# Reading a nanobody's interface with YtxJ

The target is the bacillithiol system redox-active protein YtxJ from Flavobacteriaceae, and the binder is a 116-residue nanobody.

Target sequence: MGFFDQLFNVKPTQTDEASKASEFTWRTLDGLSQLDAVEKLSEEKLVVIFKHSVSCGISNMVWHQFQNEIDFNNDHIEMLYLDLLAHRDVSNEITQRFQVLHQSPQILVIKNGEVLHHASHSAIRLSNIKKFLPESDS

Starting nanobody: QVQLVESGGGLVRTGGSLRLSCAASGSTNKRLFFKWYRQAPGLQREWIATIPSKGPIKYASSVEGRFTGSRENEETVYLYLNNLEPEDTAVYYCEVLDYQSISLYWGQGTQVTVSS

Structure prediction before any mutation:
């Protein structure tokens, strides 16, 4: 019973383990000052912003489904979680800075300061992000 | 919170050399991304070098061939300033991007003065 409640209303947990480069970790986006860092980070890696409303059932379902499909690490991508209810100022600034009309839930895929793709609601699909990632080396 | 300590600035003659250092503390992760900037009096802050966590170091054209960056470890980087000219006089700043917190941090700056 508590496990389901955690799945529908849980923010991602950040885990930092030394030498564990193969694990995937979400990052938290909760401040206006981070958006300058997002743009600079996007010069080096693909950056995805996931805008989530914790009180919305559809947003929670999309979040849970998307999160469970992730099968890569952070070598080439950083995924940023934004709690829309807690940080409307950040959400508004994303709209102004990146010129993408606000939706909930919504992703923005950013590289070199430019939005390569955005999607909302049921159109949020991991496959549309993975096509921007490099092929695995062998 | 990441904190930066910059050092190595000073007064040097034209043609001289200096080594600047930037040491980050307060982070236990290895996802620090370093950049060097400088600001001459009355001018805007100018990017001069990028030292990524992996991959090649990049330089502004104004300093390429004279300045060399290096990384000692996950928390410390250097900038070697060679063949210094009076126009290199500026406060030199280190910027760190922490990938874990998605945050930018700046050092206090270190003054470099090149006399003729």
């Amino acid at each position: 019973m508590g496990f389901f409640d955690q799945l529908f209303n849980v923010k991602p947990t950040q885990t930092d383990e030394a030498s564990k480069a193969s694990e995937f970790t979400w990052r938290t986006l909760d401040g206006l000052s981070q958006l300058d860092a997002v743009e600079k980070l996007s010069e080096e890696k693909l950056v995805v912003i996931f805008k989530h409303s914790v009180s919305c059932g559809i947003s929670n379902m999309v979040w849970h489904q998307f999160q469970n499909e992730i099968d890569f690490n952070n070598d080439h991508i950083e995924m940023l979680y934004l709690d829309l209810l807690a940080h409307r100022d950040v959400s508004n600034e994303i709209t102004q800075r990146f010129q993408v009309l606000h939706q909930s839930p919504q992703i923005l895929v950013i590289k070199n300061g430019e939005v390569l793709h955005h999607a909302s609601h049921s159109a949020i699909r991991l496959s549309n992000i993975k096509k921007f990632l490099p092929e695995s080396d062998s | 919170q990441v904190q930066l300590v910059e050092s190595g600035g000073g007064l040097v003659r034209t043609g001289g050399s200096l080594r600047l250092s930037c040491a980050a503390s307060g982070s236990t992760n290895k996802r620090l991304f370093f950049k060097w900037y400088r600001q001459a009096p009355g001018l805007q802050r100018e990017w001069i070098a990028t030292i990524p966590s992996k991959g090649p170091i990049k330089y502004a054209s104004s300093v390429e061939g004279r300045f060399t960056g290096s990384r000692e470890n996950e928390e410390t980087v250097y900038l070697y300033l060679n063949n210094l000219e009076p126009e290199d006089t500026a406060v030199y700043y280190c910027e760190v991007l922490d990938y874990q917190s998605i945050s930018l941090y700046w050092g206090q700056g270190t003054q470099v003065t090149v006399s003729s």

Residues are numbered sequentially along each chain, without antibody-specific numbering. All structures and binding changes here are computed, not measured in the lab.

The starting design lays its CDR3 loop along a target helix. Binder L97, Y99, I102 and L104 together cover target A37, L41 and their neighbours, while the backbone of binder S101 hydrogen-bonds to target Q34. Target K40 forms a salt bridge with binder E95 and a hydrogen bond with framework Y37. From CDR1, F33 rests against target E44, K35 pairs with target E43, and R31 pairs with target E78.

Each variant is made from the best design so far, the current lead, and compared with it. Mutations always refer to the binder.

## R31->E + F33->Y

The bottom line on R31->E + F33->Y is that predicted binding is about unchanged. In CDR1, R31 bridges to target E78 but lies near the positive R27 and K45. Glutamate trades that arrangement for a salt bridge with R27, while tyrosine rests on target E44 as phenylalanine does. Binder I102 also loses contact with target L80, so gains and losses may cancel. The starting design remains the lead.

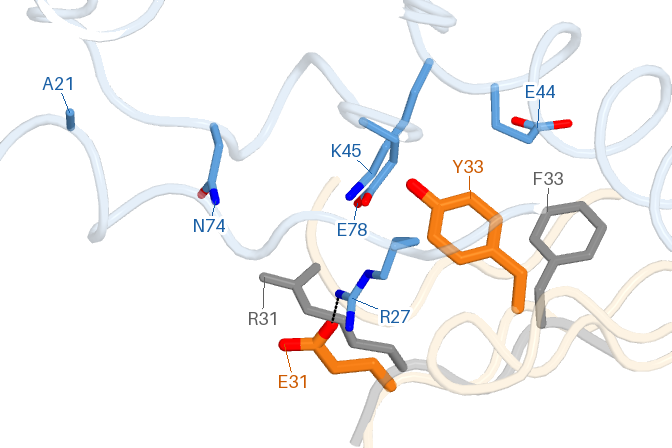
R31->E + F33->Y near target R27, E44, K45 and E78, with old side chains in gray, new ones in orange and target residues in blue. Here and below, any dashes link polar atoms that lie close in one sampled model; the text goes by what most predictions agree on, which may be fewer bonds.

## S103->D + L104->A

The S103->D + L104->A variant is predicted to bind far less tightly than the current lead. In CDR3, S103 only grazes target A37, whereas L104 lies across D36, A37 and K40. The variant cannot be placed reliably on the target, so its contacts are unknown. Alanine removes most of a hydrophobic side chain, and aspartate may add a negative charge near target D36. Either could be responsible, and neither is kept.

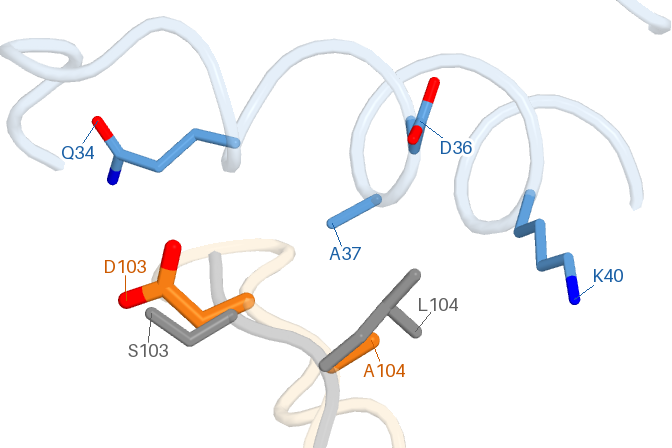
S103->D + L104->A laid onto the lead's pose, beside target Q34, D36, A37 and K40.

## L97->Y

Introducing L97->Y sharply lowers predicted affinity. This CDR3 leucine sits against target A37 and L41, a nonpolar patch on the helix. With tyrosine, no dependable binding arrangement emerges. A plausible reading is that the long, rigid ring cannot fit where leucine does. L97 stays.

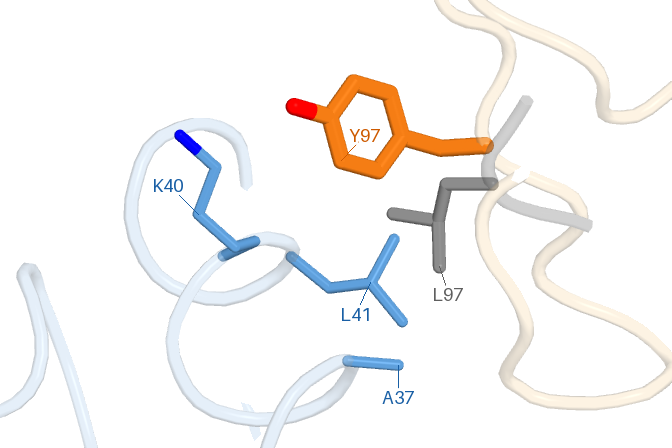
L97->Y with target A37, K40 and L41.

## Y99->M

With Y99->M, the model expects no net effect on binding. The CDR3 tyrosine touches target L41 and K45. Methionine keeps L41, exchanges K45 for E78, and makes a backbone hydrogen bond to target R27. An aromatic ring therefore seems dispensable here, although the new contacts bring no clear advantage. The lead keeps Y99.

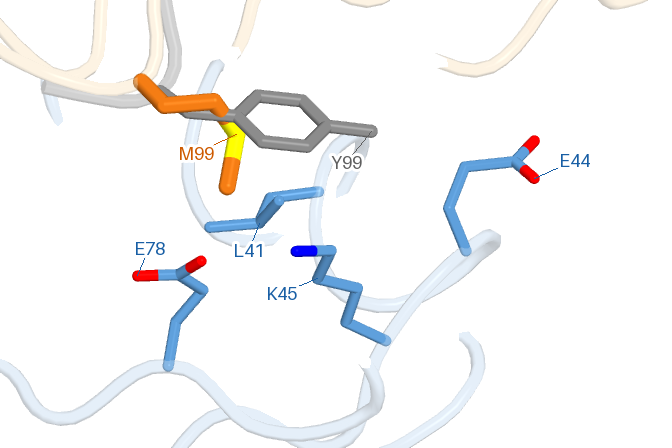
Y99->M among target L41, E44, K45 and E78.

## I102->L + L104->W

Where I102->L + L104->W is made, predicted affinity falls steeply. In the lead, I102 nestles among target R27, A37 and L80, and L104 covers the neighbouring helix surface. The variant has no trustworthy pose. Both replacements are hydrophobic, which suggests that shape matters too: leucine branches at a different carbon from isoleucine, and tryptophan is much bulkier than leucine. Their effects cannot be separated, and both are dropped.

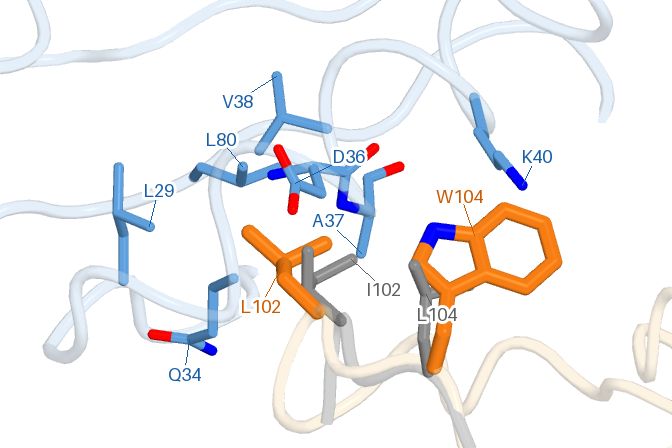
I102->L + L104->W laid onto the lead's pose, near target Q34, D36, A37, K40 and L80.

## I102->T

The I102->T variant engages the target far less strongly than the current lead, according to the prediction. Threonine branches at the same carbon as isoleucine but is shorter and carries a hydroxyl. With it, the model finds no convincing placement for the binder. This single mutation points to a need for nonpolar bulk against target A37, L80 and the stalk of R27. I102 is retained.

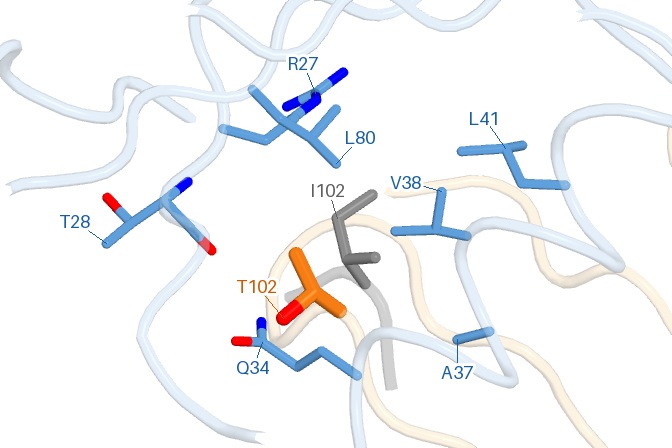
I102->T laid onto the lead's pose, surrounded by target R27, Q34, A37, L41 and L80.

## E95->Q + Q100->K

For E95->Q + Q100->K, the verdict is much poorer predicted binding. At the base of CDR3, E95 both touches target K40 and pairs with its charge, while Q100 just brushes target R27. Glutamine cannot form that salt bridge, and lysine may bring a positive charge close to the arginine. Both are reasonable suspects, but the variant yields no reliable structure of the complex to distinguish them. The lead is unchanged.

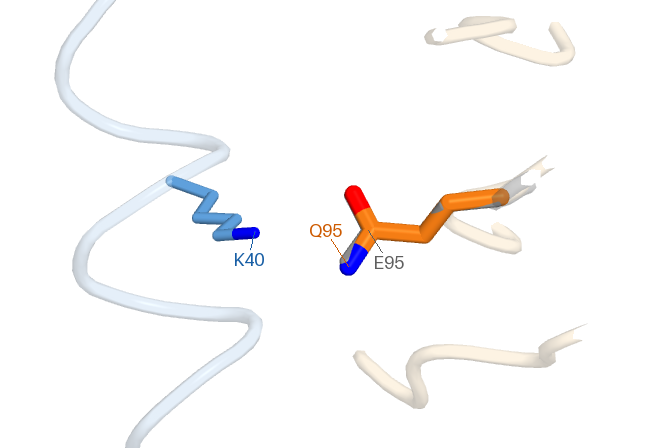
E95->Q laid onto the lead's pose, next to target K40.

## L97->S

Taken alone, L97->S is expected to bind less tightly than the current lead. Serine still reaches target L41 but gives up A37, and a new contact between binder I102 and L41 does not appear to compensate. Together with the tyrosine variant, this suggests that position 97 needs a medium-sized hydrophobic side chain, with too much bulk the costlier departure. Leucine stays.

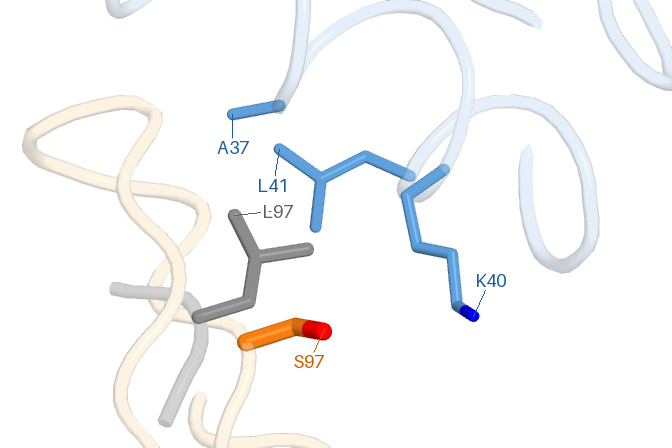
L97->S beside target A37, K40 and L41.

## S53->P + K58->R

Introducing S53->P + K58->R raises predicted affinity. Both positions are in CDR2. Neither serine nor proline at 53 makes a lasting target contact, but at 58 a glancing touch on target E44 becomes a salt bridge, plausibly through arginine's longer reach and broad charged tip. Elsewhere, binder Y99 gains contact with target E78, and binder R31 is no longer close to target R27.

The salt bridge is an attractive explanation, but proline could also help by stiffening the loop, and neither mutation is tested alone. Both enter the new lead.

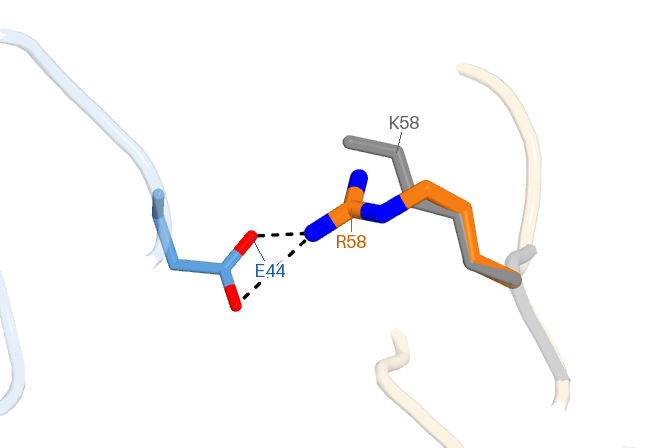
K58->R and target E44, with the old binder laid onto the new pose.

## Y99->L

Y99->L brings an enhancement in predicted binding. Tyrosine in the current lead touches target L41 and E78, whereas leucine touches only L41. Binder R31 regains both its bridge to E78 and its uncomfortable proximity to R27, and binder I102 loses contact with target A37. These shifts do not readily explain the gain, though a compact, branched side chain may simply fit L41 better. L99 is carried forward.

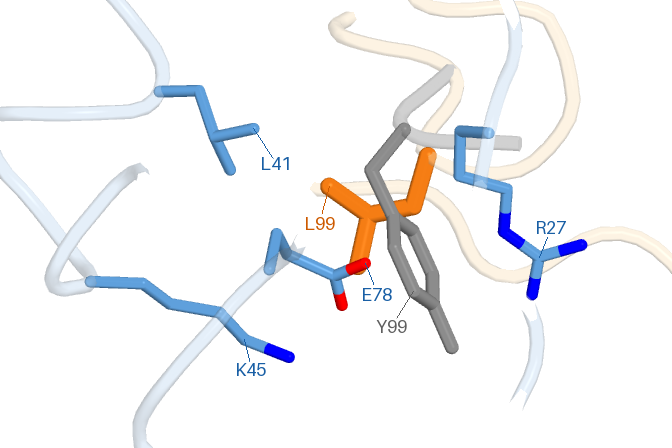
Y99->L among target R27, L41, K45 and E78.

## F33->Y

When F33->Y is made by itself, predicted affinity is roughly preserved. Both rings lie against target E44 and K45, and the added hydroxyl finds no hydrogen bond with the target. This CDR1 position seems to provide surface contact that either ring can supply. The lead keeps F33.

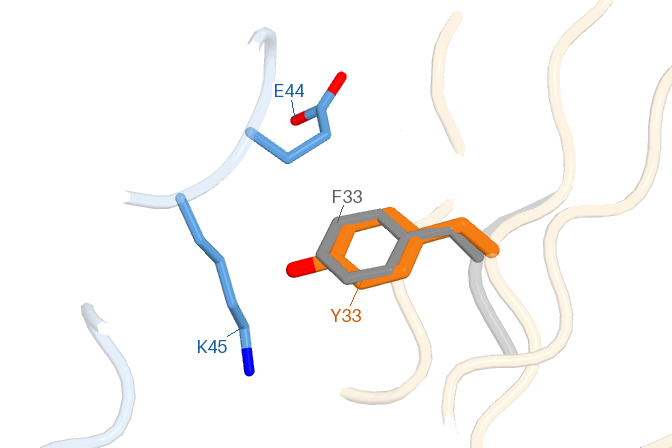
F33->Y against target E44 and K45.

## L99->W

In the model, the L99->W variant holds the target less strongly than the current lead. Tryptophan keeps the contact with target L41 and extends to E78. Tyrosine and methionine also reach E78, and neither stands out as leucine does, so spreading toward that charged residue seems to offer little. Touching more of the target need not mean fitting it better. L99 stays.

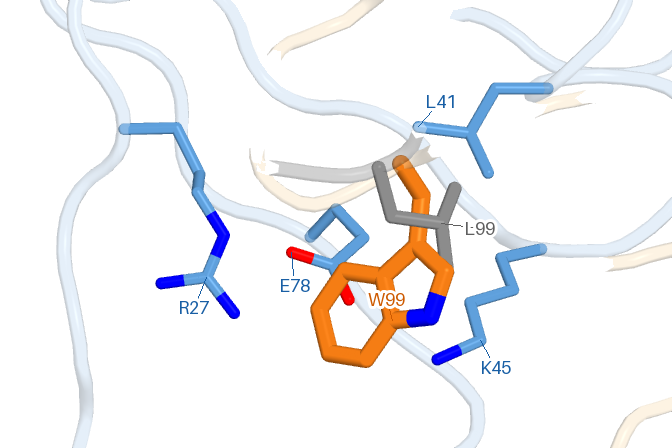
L99->W among target R27, L41, K45 and E78.

## F33->L

The upshot of F33->L is essentially unaffected binding in the prediction. Leucine still leans on target E44 but no longer reaches K45. That second contact appears expendable, and position 33 tolerates aliphatic as well as aromatic side chains. With no clear gain, F33 remains.

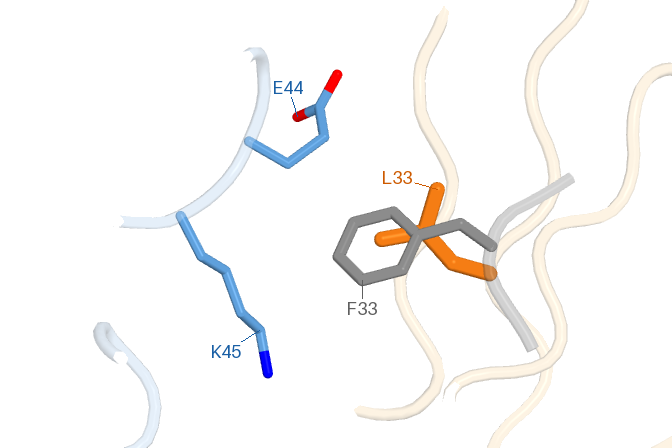
F33->L beside target E44 and K45.

## I102->E + L104->I

The I102->E + L104->I variant is expected to bind far more weakly than the current lead. Here I102 touches target R27 and L80, and L104 covers D36, A37 and K40. The variant settles into no credible pose. Although glutamate could in principle pair with R27, it would put a charge into a largely nonpolar site, which fits the concern raised by threonine. The reshaped side chain at 104 may also contribute. Both mutations are discarded.

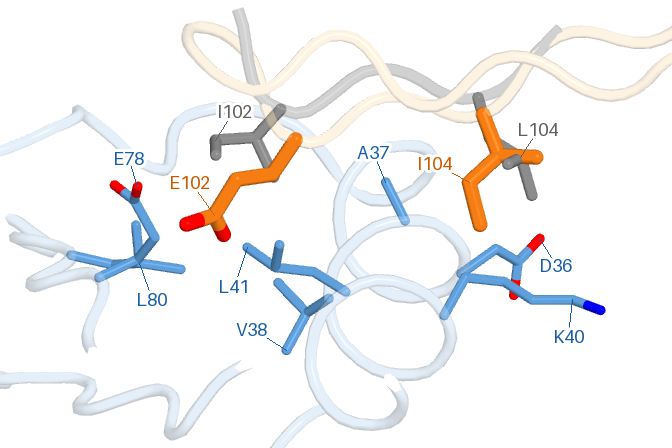
I102->E + L104->I laid onto the lead's pose, near target D36, A37, K40, L41 and L80.

## R31->E

Introducing R31->E on its own increases predicted affinity. Arginine bridges to target E78 at the price of sitting near R27 and K45. Glutamate gives up that bridge, removes both like-charge encounters and pairs with R27, which probably suits this positive neighbourhood better. Binder L97 also gains contact with target K40.

The same mutation makes little difference when paired with F33->Y in the starting design. Either that partner or the changes since then at 53, 58 and 99 could account for the contrast. E31 joins the lead.

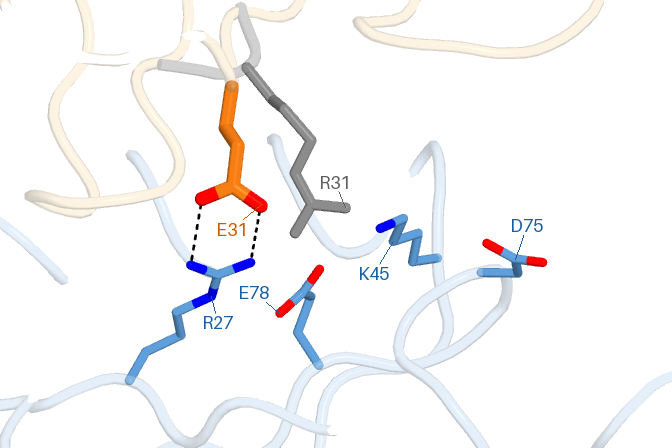
R31->E among target R27, K45, D75 and E78.

## T50->N

T50->N leads to an impairment in predicted binding. This CDR2 threonine both hydrogen-bonds to target E44 and fits closely against it. Asparagine preserves the hydrogen bond but loses the close fit, and binder F33 loses contact with target K45. Since F33->L sheds that K45 contact with little effect, the missing packing at 50 is the likelier cause. T50 is kept.

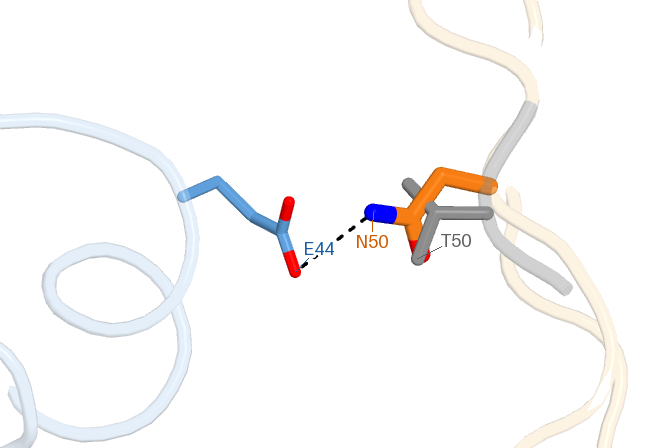
T50->N next to target E44.

## The final design

The best design overall carries R31->E + S53->P + K58->R + Y99->L. It is predicted to bind far better than the starting nanobody, with a confidently modelled interface.

Final nanobody: QVQLVESGGGLVRTGGSLRLSCAASGSTNKELFFKWYRQAPGLQREWIATIPPKGPIRYASSVEGRFTGSRENEETVYLYLNNLEPEDTAVYYCEVLDLQSISLYWGQGTQVTVSS

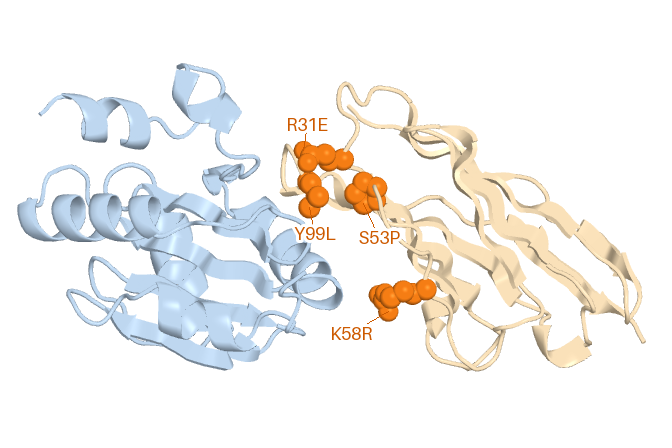
The final complex, with the target in pale blue, the binder in pale orange and side chains that differ from the start as orange spheres.

## What this target wants from a binder

The predictions favor a closely fitted, hydrophobic CDR3 over the helix bearing target A37 and L41. That means leucine at binder 97 and 99, and isoleucine at 102, reaching toward target R27 and L80. Binder L104 and the E95 salt bridge to target K40 also look worth preserving, although both are changed only alongside other mutations.

Around this core, the predictions favor complementary charges: binder E31 facing target R27, and R58 facing E44, with the caveat that R58 arrives together with P53. The final model also pairs binder K35 with target E43 and E44, and binder K54 with target D75, though neither lysine is tested. Binder T50 appears to suit E44 by combining a hydrogen bond with close packing, while position 33 accepts phenylalanine, tyrosine or leucine.

The changes to avoid, on these predictions, are large rings at 97 or 99, small polar residues at 97 or 102, and asparagine at 50. A well-fitted side chain appears to serve this surface better than one that merely reaches farther.